# Fitting a nanobody to a Campylobacterales peptidase C-terminal domain

How does a binder cover a patch of greasy side chains without stranding the polar groups mixed in among them? That is the problem posed by this site on the peptidase C-terminal archaeal/bacterial domain-containing protein of a Campylobacterales bacterium. Burying hydrophobic surface pays, but polar atoms that lose their water need new partners.

The target sequence: MRNLKQAGYNYMSTRGTLLKRGHYKTFKVFFYKGNSYAIFGTGDKSVKDLDVQVYDKDWNVVAEDYANSGPIYAVQVSPEQTGVFYVRTSMYDGKGYFFQTIGWK

The starting nanobody: QVQLQESGGGLVQPGGSLRLSCAASGSNLDIGLMGWYRQAPGKQRELVAAIFSFGSTYYADSVKGRFTISRDNAKNTVYLQMNSLKPEDTAVYYCTAFNFGGNRWYWGQGTQVTVSS

The two are predicted to dock like this:
Amino acid sequence: MRNLKQAGYNYMSTRGTLLKRGHYKTFKVFFYKGNSYAIFGTGDKSVKDLDVQVYDKDWNVVAEDYANSGPIYAVQVSPEQTGVFYVRTSMYDGKGYFFQTIGWK
Amino acid sequence: QVQLQESGGGLVQPGGSLRLSCAASGSNLDIGLMGWYRQAPGKQRELVAAIFSFGSTYYADSVKGRFTISRDNAKNTVYLQMNSLKPEDTAVYYCTAFNFGGNRWYWGQGTQVTVSS
């Protein structure tokens, strides 16, 4: 269990893949209750609109970003339970490669 | 509530440089991402550069090698150093930030950058 007393966010992961319009990629992650997770995504120049949804182990939506139209997204999750979560990135417009970075504090 | 205040825009000749600044202020600040969009007349707004609180960056292909984004986390301030400016860089530049303290995006009022002979 990582200690959150330190200032700033700690780096967790960077993942990514190629997506076409209308497709999505879901990354399985393990989150600990008590941490605050920051999830960021960016696409290359051919990406126009990326969105993110975060689901708990039972596939309930716990966070999402539809408010920023464009090739980046950001969302924060403070898990109510330690366990598996799913981070789904959707390509609603454009196509191309994206990178997702997760940090925590 | 978070407010973003841009500064540093202006008129410059091709090949010149400008440095934009944007400071976030307000309550419950936990700014995880800051960035710059631009919008030229008659065009859609495009993302120019973004910087995460961890230091990771994004640049549009059209500005790679010419623009550098940086941030001062203690001041909640982002900077955009724009070198080798071209007429195509002429636009209103908007600061944006994502505040984890309310899971919300914020936008500045914009600053004009004009690159002209």
């Amino acid at each position: 269990m990582r200690n959150l007393k330190q200032a700033g966010y700690n780096y967790m992961s960077t993942r990514g893949t190629l997506l076409k319009r209308g497709h999505y990629k879901t990354f399985k992650v393990f989150f600990y209750k008590g941490n605050s997770y920051a999830i960021f995504g960016t696409g290359d120049k051919s990406v126009k609109d990326l969105d993110v949804q975060v689901y708990d182990k039972d596939w309930n939506v716990v966070a999402e970003d539809y408010a920023n139209s464009g090739p980046i997204y950001a969302v924060q999750v403070s898990p109510e339970q330690t366990g598996v979560f799913y981070v789904r990135t959707s390509m609603y417009d454009g196509k191309g490669y994206f990178f997702q970075t997760i940090g925590w504090k | 509530q978070v407010q973003l205040q841009e500064s540093g825009g202006g008129l410059v000749q091709p090949g010149g440089s400008l440095r934009l600044s944007c400071a976030a202020s307000g309550s419950n600040l936990d700014i995880g991402l800051m960035g710059w969009y631009r919008q030229a007349p008659g065009k859609q707004r495009e993302l120019v550069a973004a910087i995460f609180s961890f230091g990771s960056t994004y640049y549009a292909d059209s500005v790679k090698g010419r623009f550098t984004i940086s941030r001062d986390n203690a001041k909640n301030t982002v900077y955009l150093q724009m070198n080798s400016l071209k007429p195509e860089d002429t636009a209103v530049y908007y600061c944006t930030a994502f505040n984890f303290g309310g899971n919300r995006w914020y936008w500045g009022q914009g600053t004009q950058v004009t690159v002209s002979s």

Numbering runs sequentially along each chain, not by an antibody scheme. Every structure and outcome here is computed, not measured.

The target presents F40, I72, A74 and V75 on its strands, with Y9, T42, D65, N68, Q76 and K105 around them. Each step makes one or more swaps in the parent, the best design so far, and is judged against it. Swaps always name binder residues.

## Step 1: F54I

The predicted verdict on F54I is strongly stabilizing for binding. In CDR2, the binder's F54 lies against target Y9, F40 and T101. Isoleucine keeps Y9 and F40, and trades T101 for L4 and A7 on the target's helix. Elsewhere, binder F52 and Y58 reach target I72, while the salt bridge from binder D30 to target K105 is lost. A compact, branched side chain may fit this corner better than a flat ring, letting the loop settle. This variant becomes the parent.

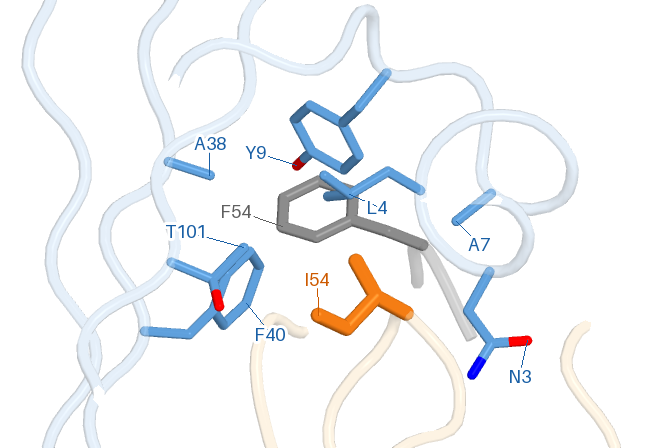
F54I beside target L4, A7, Y9 and F40, with the old side chain gray, the new one orange and the target's residues blue. In every panel, a dashed line is a polar contact in that particular model; some don't hold up in repeat predictions, and the text doesn't count them.

## Step 2: S56R

S56R is predicted to make a much worse binder. The CDR2 serine only grazes target N3, whereas arginine extends to target F99. The D30 salt bridge returns and the backbone of binder I54 hydrogen-bonds to target N3, but I54 leaves target Y9. These contacts do not explain so large a drop, though arginine's length or charge may be awkward here. The parent stays.

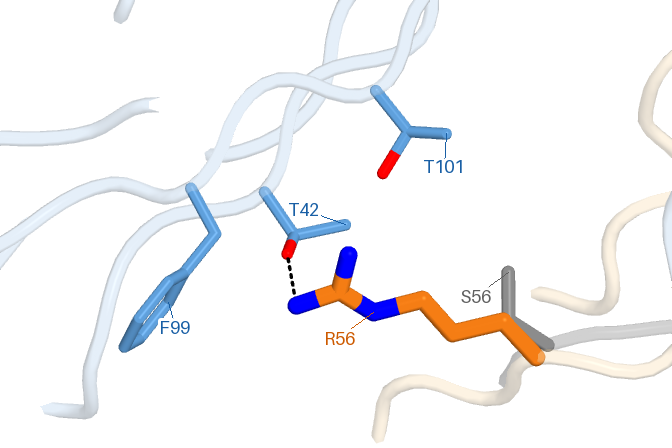
S56R with target T42, F99 and T101.

## Step 3: S56Q

S56Q is likely a wash. Glutamine brushes target N3 and T101, engaging little more than serine does. Position 56 thus accepts a longer neutral side chain, which suggests that the previous penalty is particular to arginine. Serine is kept.

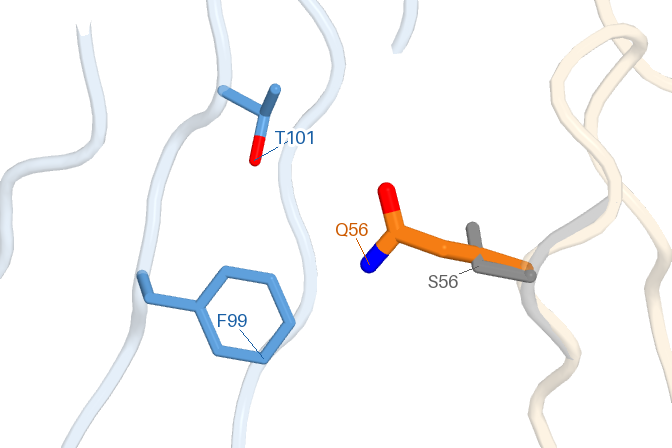
S56Q near target F99 and T101.

## Step 4: G32A

Once G32A is in the sequence, affinity is expected to be higher. The CDR1 glycine skims target F40, and alanine lightly touches A74 as well. Its methyl group may fill a small hydrophobic gap or steady the loop, though contacts this faint cannot settle the reason. G32A joins F54I in the parent.

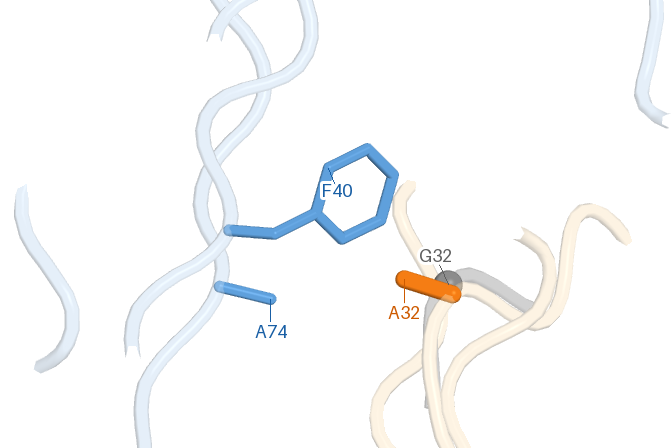
G32A next to target F40 and A74.

## Step 5: Y58F/F98W

The modelled interaction between the target and the Y58F/F98W variant suffers. Without its hydroxyl, binder residue 58 keeps target P71 but lets go of I72. In CDR3, F98 rests on target D65, A74 and V75. Tryptophan gives up D65, adds F40 and Q76, and hydrogen-bonds to the A74 backbone. Meanwhile binder F100 loses target F40, A74 and V75, so the larger ring seems to displace a neighbor. This step cannot divide the blame between the swaps, and neither is kept.

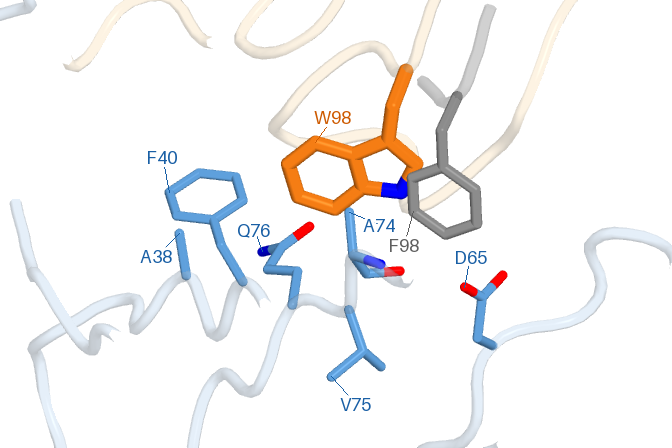
F98W, from the Y58F/F98W variant, among target F40, D65, A74, V75 and Q76.

## Step 6: F98W

On its own, F98W is predicted to destabilize binding, so it needs no help from Y58F to do so. Tryptophan spreads over target A38, F40, A74, V75 and Q76 and makes the same backbone hydrogen bond. But binder I54 and F100 both lose target F40, and F100 also loses A74, while binder A32 now presses against F40. The patch looks crowded, with one residue gaining at the expense of others. The parent is unchanged.

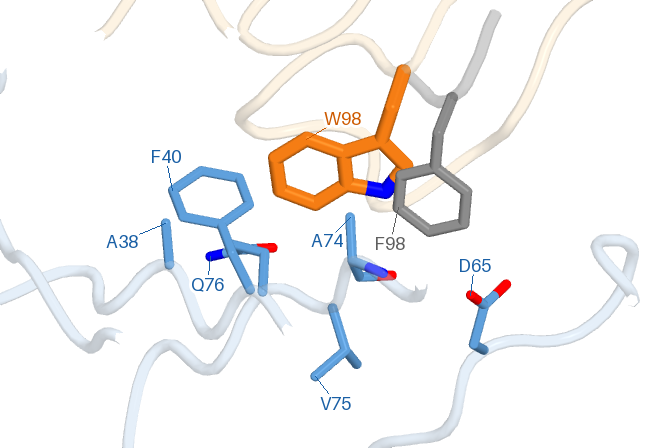
F98W with target A38, F40, A74, V75 and Q76.

## Step 7: N103V

N103V is expected to give a far weaker binder. The CDR3 asparagine lies along target V75 and Q76 and hydrogen-bonds to the Q76 backbone. With valine, the complex cannot be placed reliably, so there are no new contacts to read. Valine's side chain cannot hydrogen-bond, and its branching may also disturb the loop. Asparagine stays.

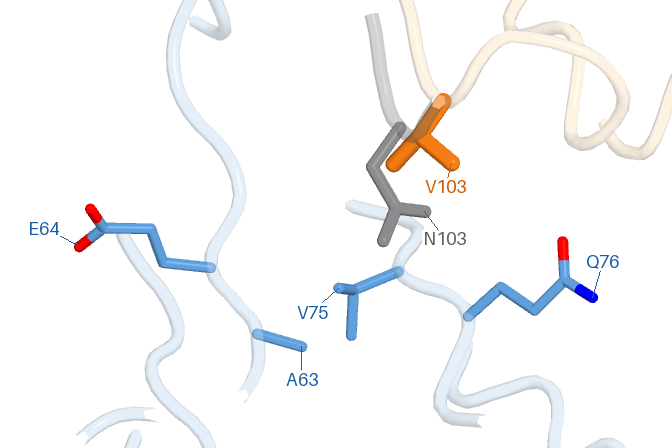
N103V near target E64, V75 and Q76.

## Step 8: A32G/F98W/G101H

A32G/F98W/G101H is likely an improvement. Binder residue 32 goes back to skimming only target F40, and W98 covers target F40, A74, V75 and Q76. Binder F100 again yields the central patch, but now finds target Y9 and S36, and the D30 salt bridge forms. Neither glycine nor histidine at binder position 101 holds a steady contact.

Compared with step 6, only A32G and G101H differ. Removing the methyl group may make room for tryptophan, or histidine may reshape CDR3, and no variant separates these possibilities. The parent now carries F54I/F98W/G101H, with glycine restored at 32.

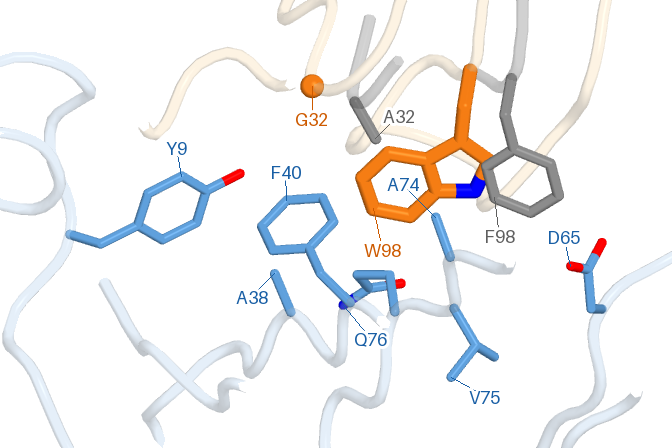
F98W and A32G with target Y9, F40, A74, V75 and Q76.

## Step 9: D30L

With D30L in place, predicted affinity is much lower. The CDR1 aspartate pairs with target K105, a charge that leucine cannot answer, and the variant has no dependable bound arrangement. The lost pairing is a plausible cost. It may not be the whole reason, since step 1 improves while losing that same bridge. D30 is retained.

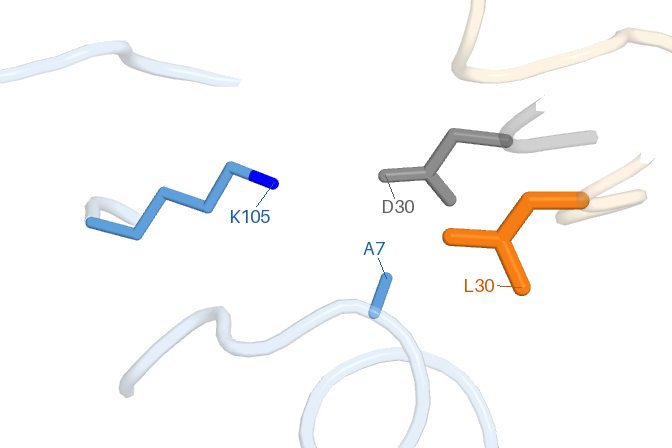
D30L near target A7 and K105.

## Step 10: F52W/S53D

The computed interaction with the F52W/S53D variant suffers badly. In the parent, binder F52 bridges target F40 and I72, while S53 sits loosely by target N3, A7, Y9 and F40. The variant cannot be positioned with confidence. Tryptophan may be too large, or aspartate may bring a charge into mostly hydrophobic surroundings. Both swaps are dropped.

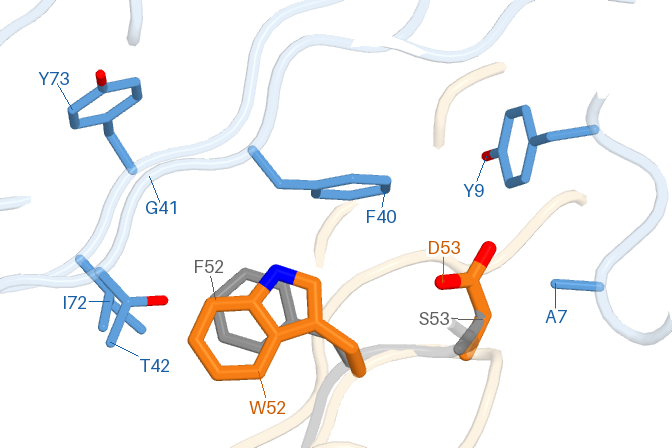
F52W/S53D laid onto the earlier design's pose, with target A7, Y9, F40 and I72.

## Step 11: L33V/Y58N

L33V/Y58N comes out as stabilizing for predicted binding. Shortening binder residue 33 moves its contact from target I72 to F40. At binder position 58, tyrosine leans on target P71 and I72. Asparagine keeps I72 and hydrogen-bonds to T42 and the G43 backbone. A small amide plausibly suits this polar edge, although the gain belongs to the pair of swaps. Both enter the parent.

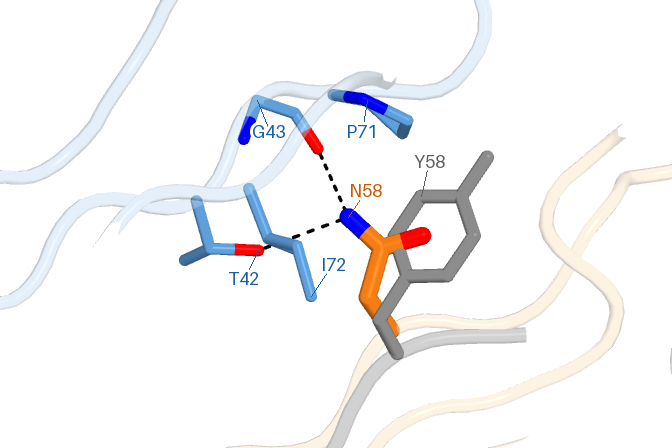
Y58N beside target T42, G43, P71 and I72.

## Step 12: G32P/G55L

As modelled, G32P/G55L is probably a worse binder. Proline sits more firmly on target F40 than glycine does. Binder G55 hardly meets target N3, whereas leucine reaches across target F40, G41, T42 and T101. Binder A50 and W105 gain target I72, but I54 loses Y9. Replacing two flexible glycines may strain the loops or shift the binder. Neither swap is kept.

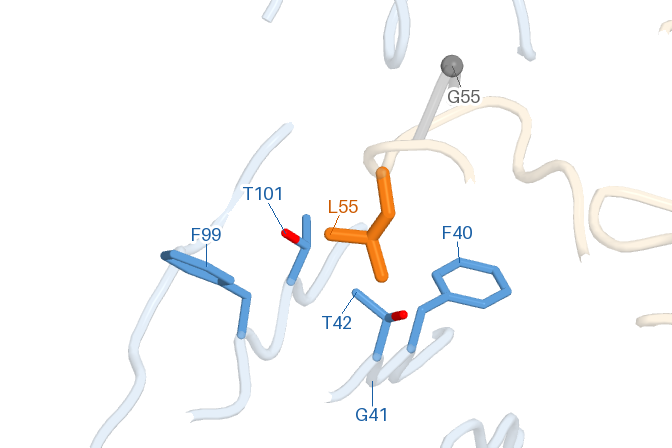
G55L with target F40, G41, T42 and T101, the old binder laid onto the new pose.

## Step 13: G55F

G55F is likely a setback. Phenylalanine covers the same target residues as leucine, and the distant binder W105 again shifts onto target I72 and Y73. The added contacts do not explain the loss. Both variants are consistent with bulk at 55 nudging the nanobody into a poorer fit, or with CDR2 needing glycine's backbone freedom. G55 stays.

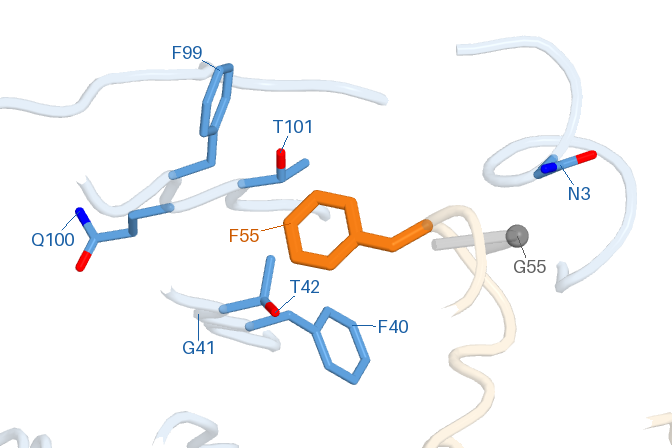
G55F against target F40, G41, T42 and T101.

## Step 14: W98E

Once W98E is introduced, affinity is expected to be lower. Glutamate keeps only target A74, giving up F40, V75, Q76 and the backbone hydrogen bond. Binder F100 moves back onto the vacated patch and leaves target Y9, while the D30 bridge and the contact of binder V33 with target F40 disappear. A carboxylate is presumably a poor substitute for an aromatic ring on this greasy surface. The parent keeps W98.

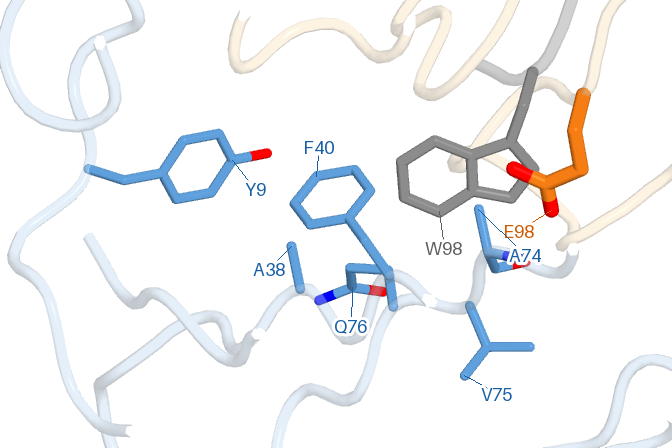
W98E with target F40, A74, V75 and Q76.

## Step 15: D30L/S53T/T96E

The predicted interaction with the D30L/S53T/T96E variant suffers. Leucine still touches target K105 but cannot form the salt bridge. Threonine at 53 turns loose contacts into a firmer one with target A7, and glutamate at 96 turns a glancing contact with target N68 into a hydrogen bond. Binder I54 loses target Y9. Step 9 makes D30L the natural suspect, though here the complex holds together and the other swaps are untested alone. None is carried forward.

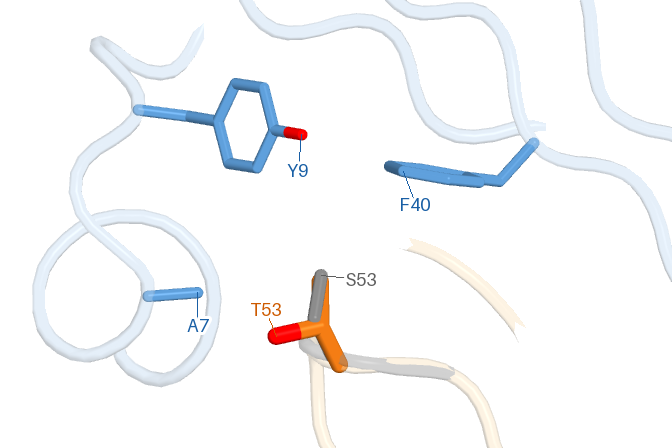
S53T near target A7, Y9 and F40.

## Step 16: I54F/N103D/W105Q

I54F/N103D/W105Q is predicted to be strongly destabilizing, and no reliable complex emerges. I54F undoes step 1. N103D puts a negative charge where the binder's amide meets the target Q76 backbone. W105Q removes a ring that rests on target D65 and N68 and hydrogen-bonds to D65. Any of these could contribute, and the parent stands.

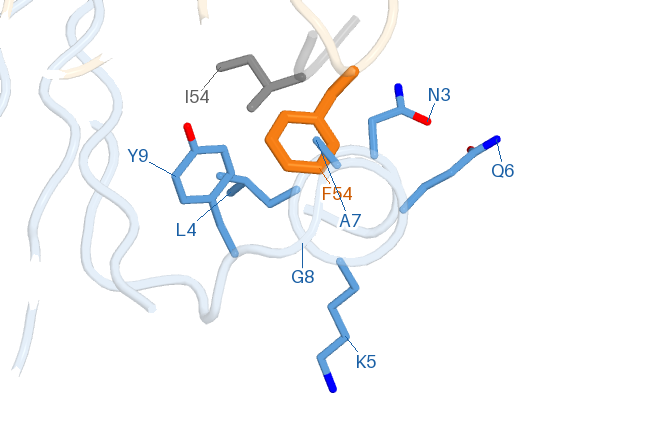
I54F laid onto the earlier design's pose, with target L4, A7 and Y9.

## Step 17: V33L/F52Y/N58Y

V33L/F52Y/N58Y is predicted to be a worse binder. Binder residue 33 returns from target F40 to I72. Tyrosine at 58 regains target P71 but gives up the hydrogen bonds to T42 and G43. Tyrosine at 52 keeps target F40, loses I72, and hydrogen-bonds to T42 and the G41 backbone. Those new bonds apparently do not offset reversing step 11, though F52Y's own effect is unknown. The parent is retained.

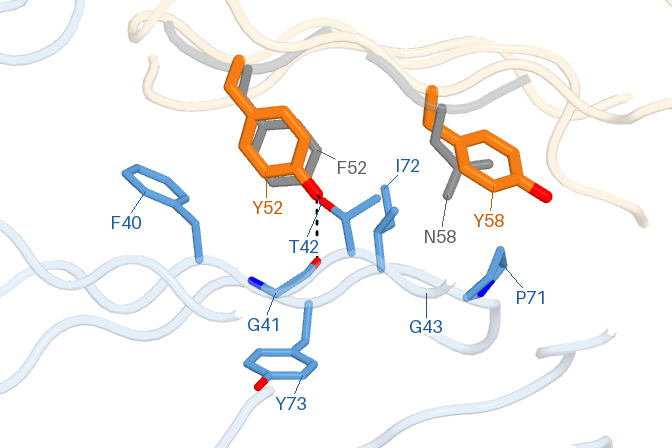
F52Y and N58Y with target F40, G41, T42, P71 and I72.

## What this target asks of a binder

The best design is the one from step 11, carrying L33V/F54I/Y58N/F98W/G101H. It is predicted to bind far better than the start, with a confidently modelled interface.

Its sequence: QVQLQESGGGLVQPGGSLRLSCAASGSNLDIGVMGWYRQAPGKQRELVAAIFSIGSTNYADSVKGRFTISRDNAKNTVYLQMNSLKPEDTAVYYCTAWNFHGNRWYWGQGTQVTVSS

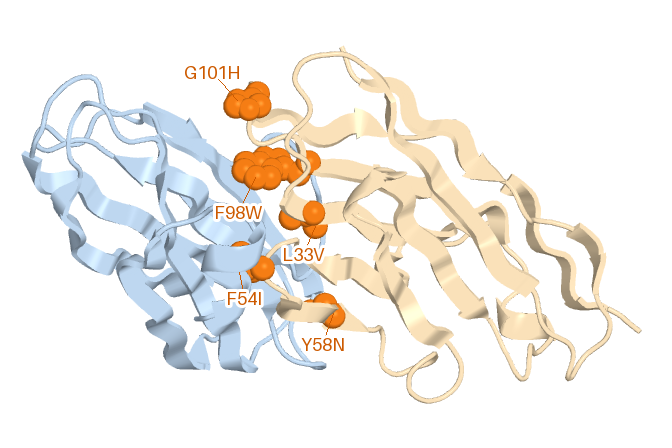
The whole final complex, with the target pale blue, the binder pale orange and side chains that differ from the start as orange spheres.

The predictions favor a closely fitted hydrophobic center around target F40, supplied by binder V33, F52, I54 and W98. The clearest single gain is a branched aliphatic side chain at 54, facing target L4 and Y9. Position 98 prefers an aromatic ring over target A74 and V75, with tryptophan favored only in the company of G32 and H101. Binder F100 covers the neighboring surface around target Y9 and A38.

Around that center, the predictions favor matched polar groups: an acid at binder 30 for target K105, asparagine at 103 for the target Q76 backbone, and, together with V33, asparagine at 58 for target T42 and G43. Binder W105 meets target D65, while framework Y37, L47 and D61 meet target N68, P71 and K45, respectively, though none of these four is tested alone.

The predictions argue against arginine at binder 56, bulk at 55, glutamate at 98 and hydrophobic replacements at 30 or 103. Extra contacts are no guarantee of a gain here, so judge each larger side chain by what its neighbors have to give up.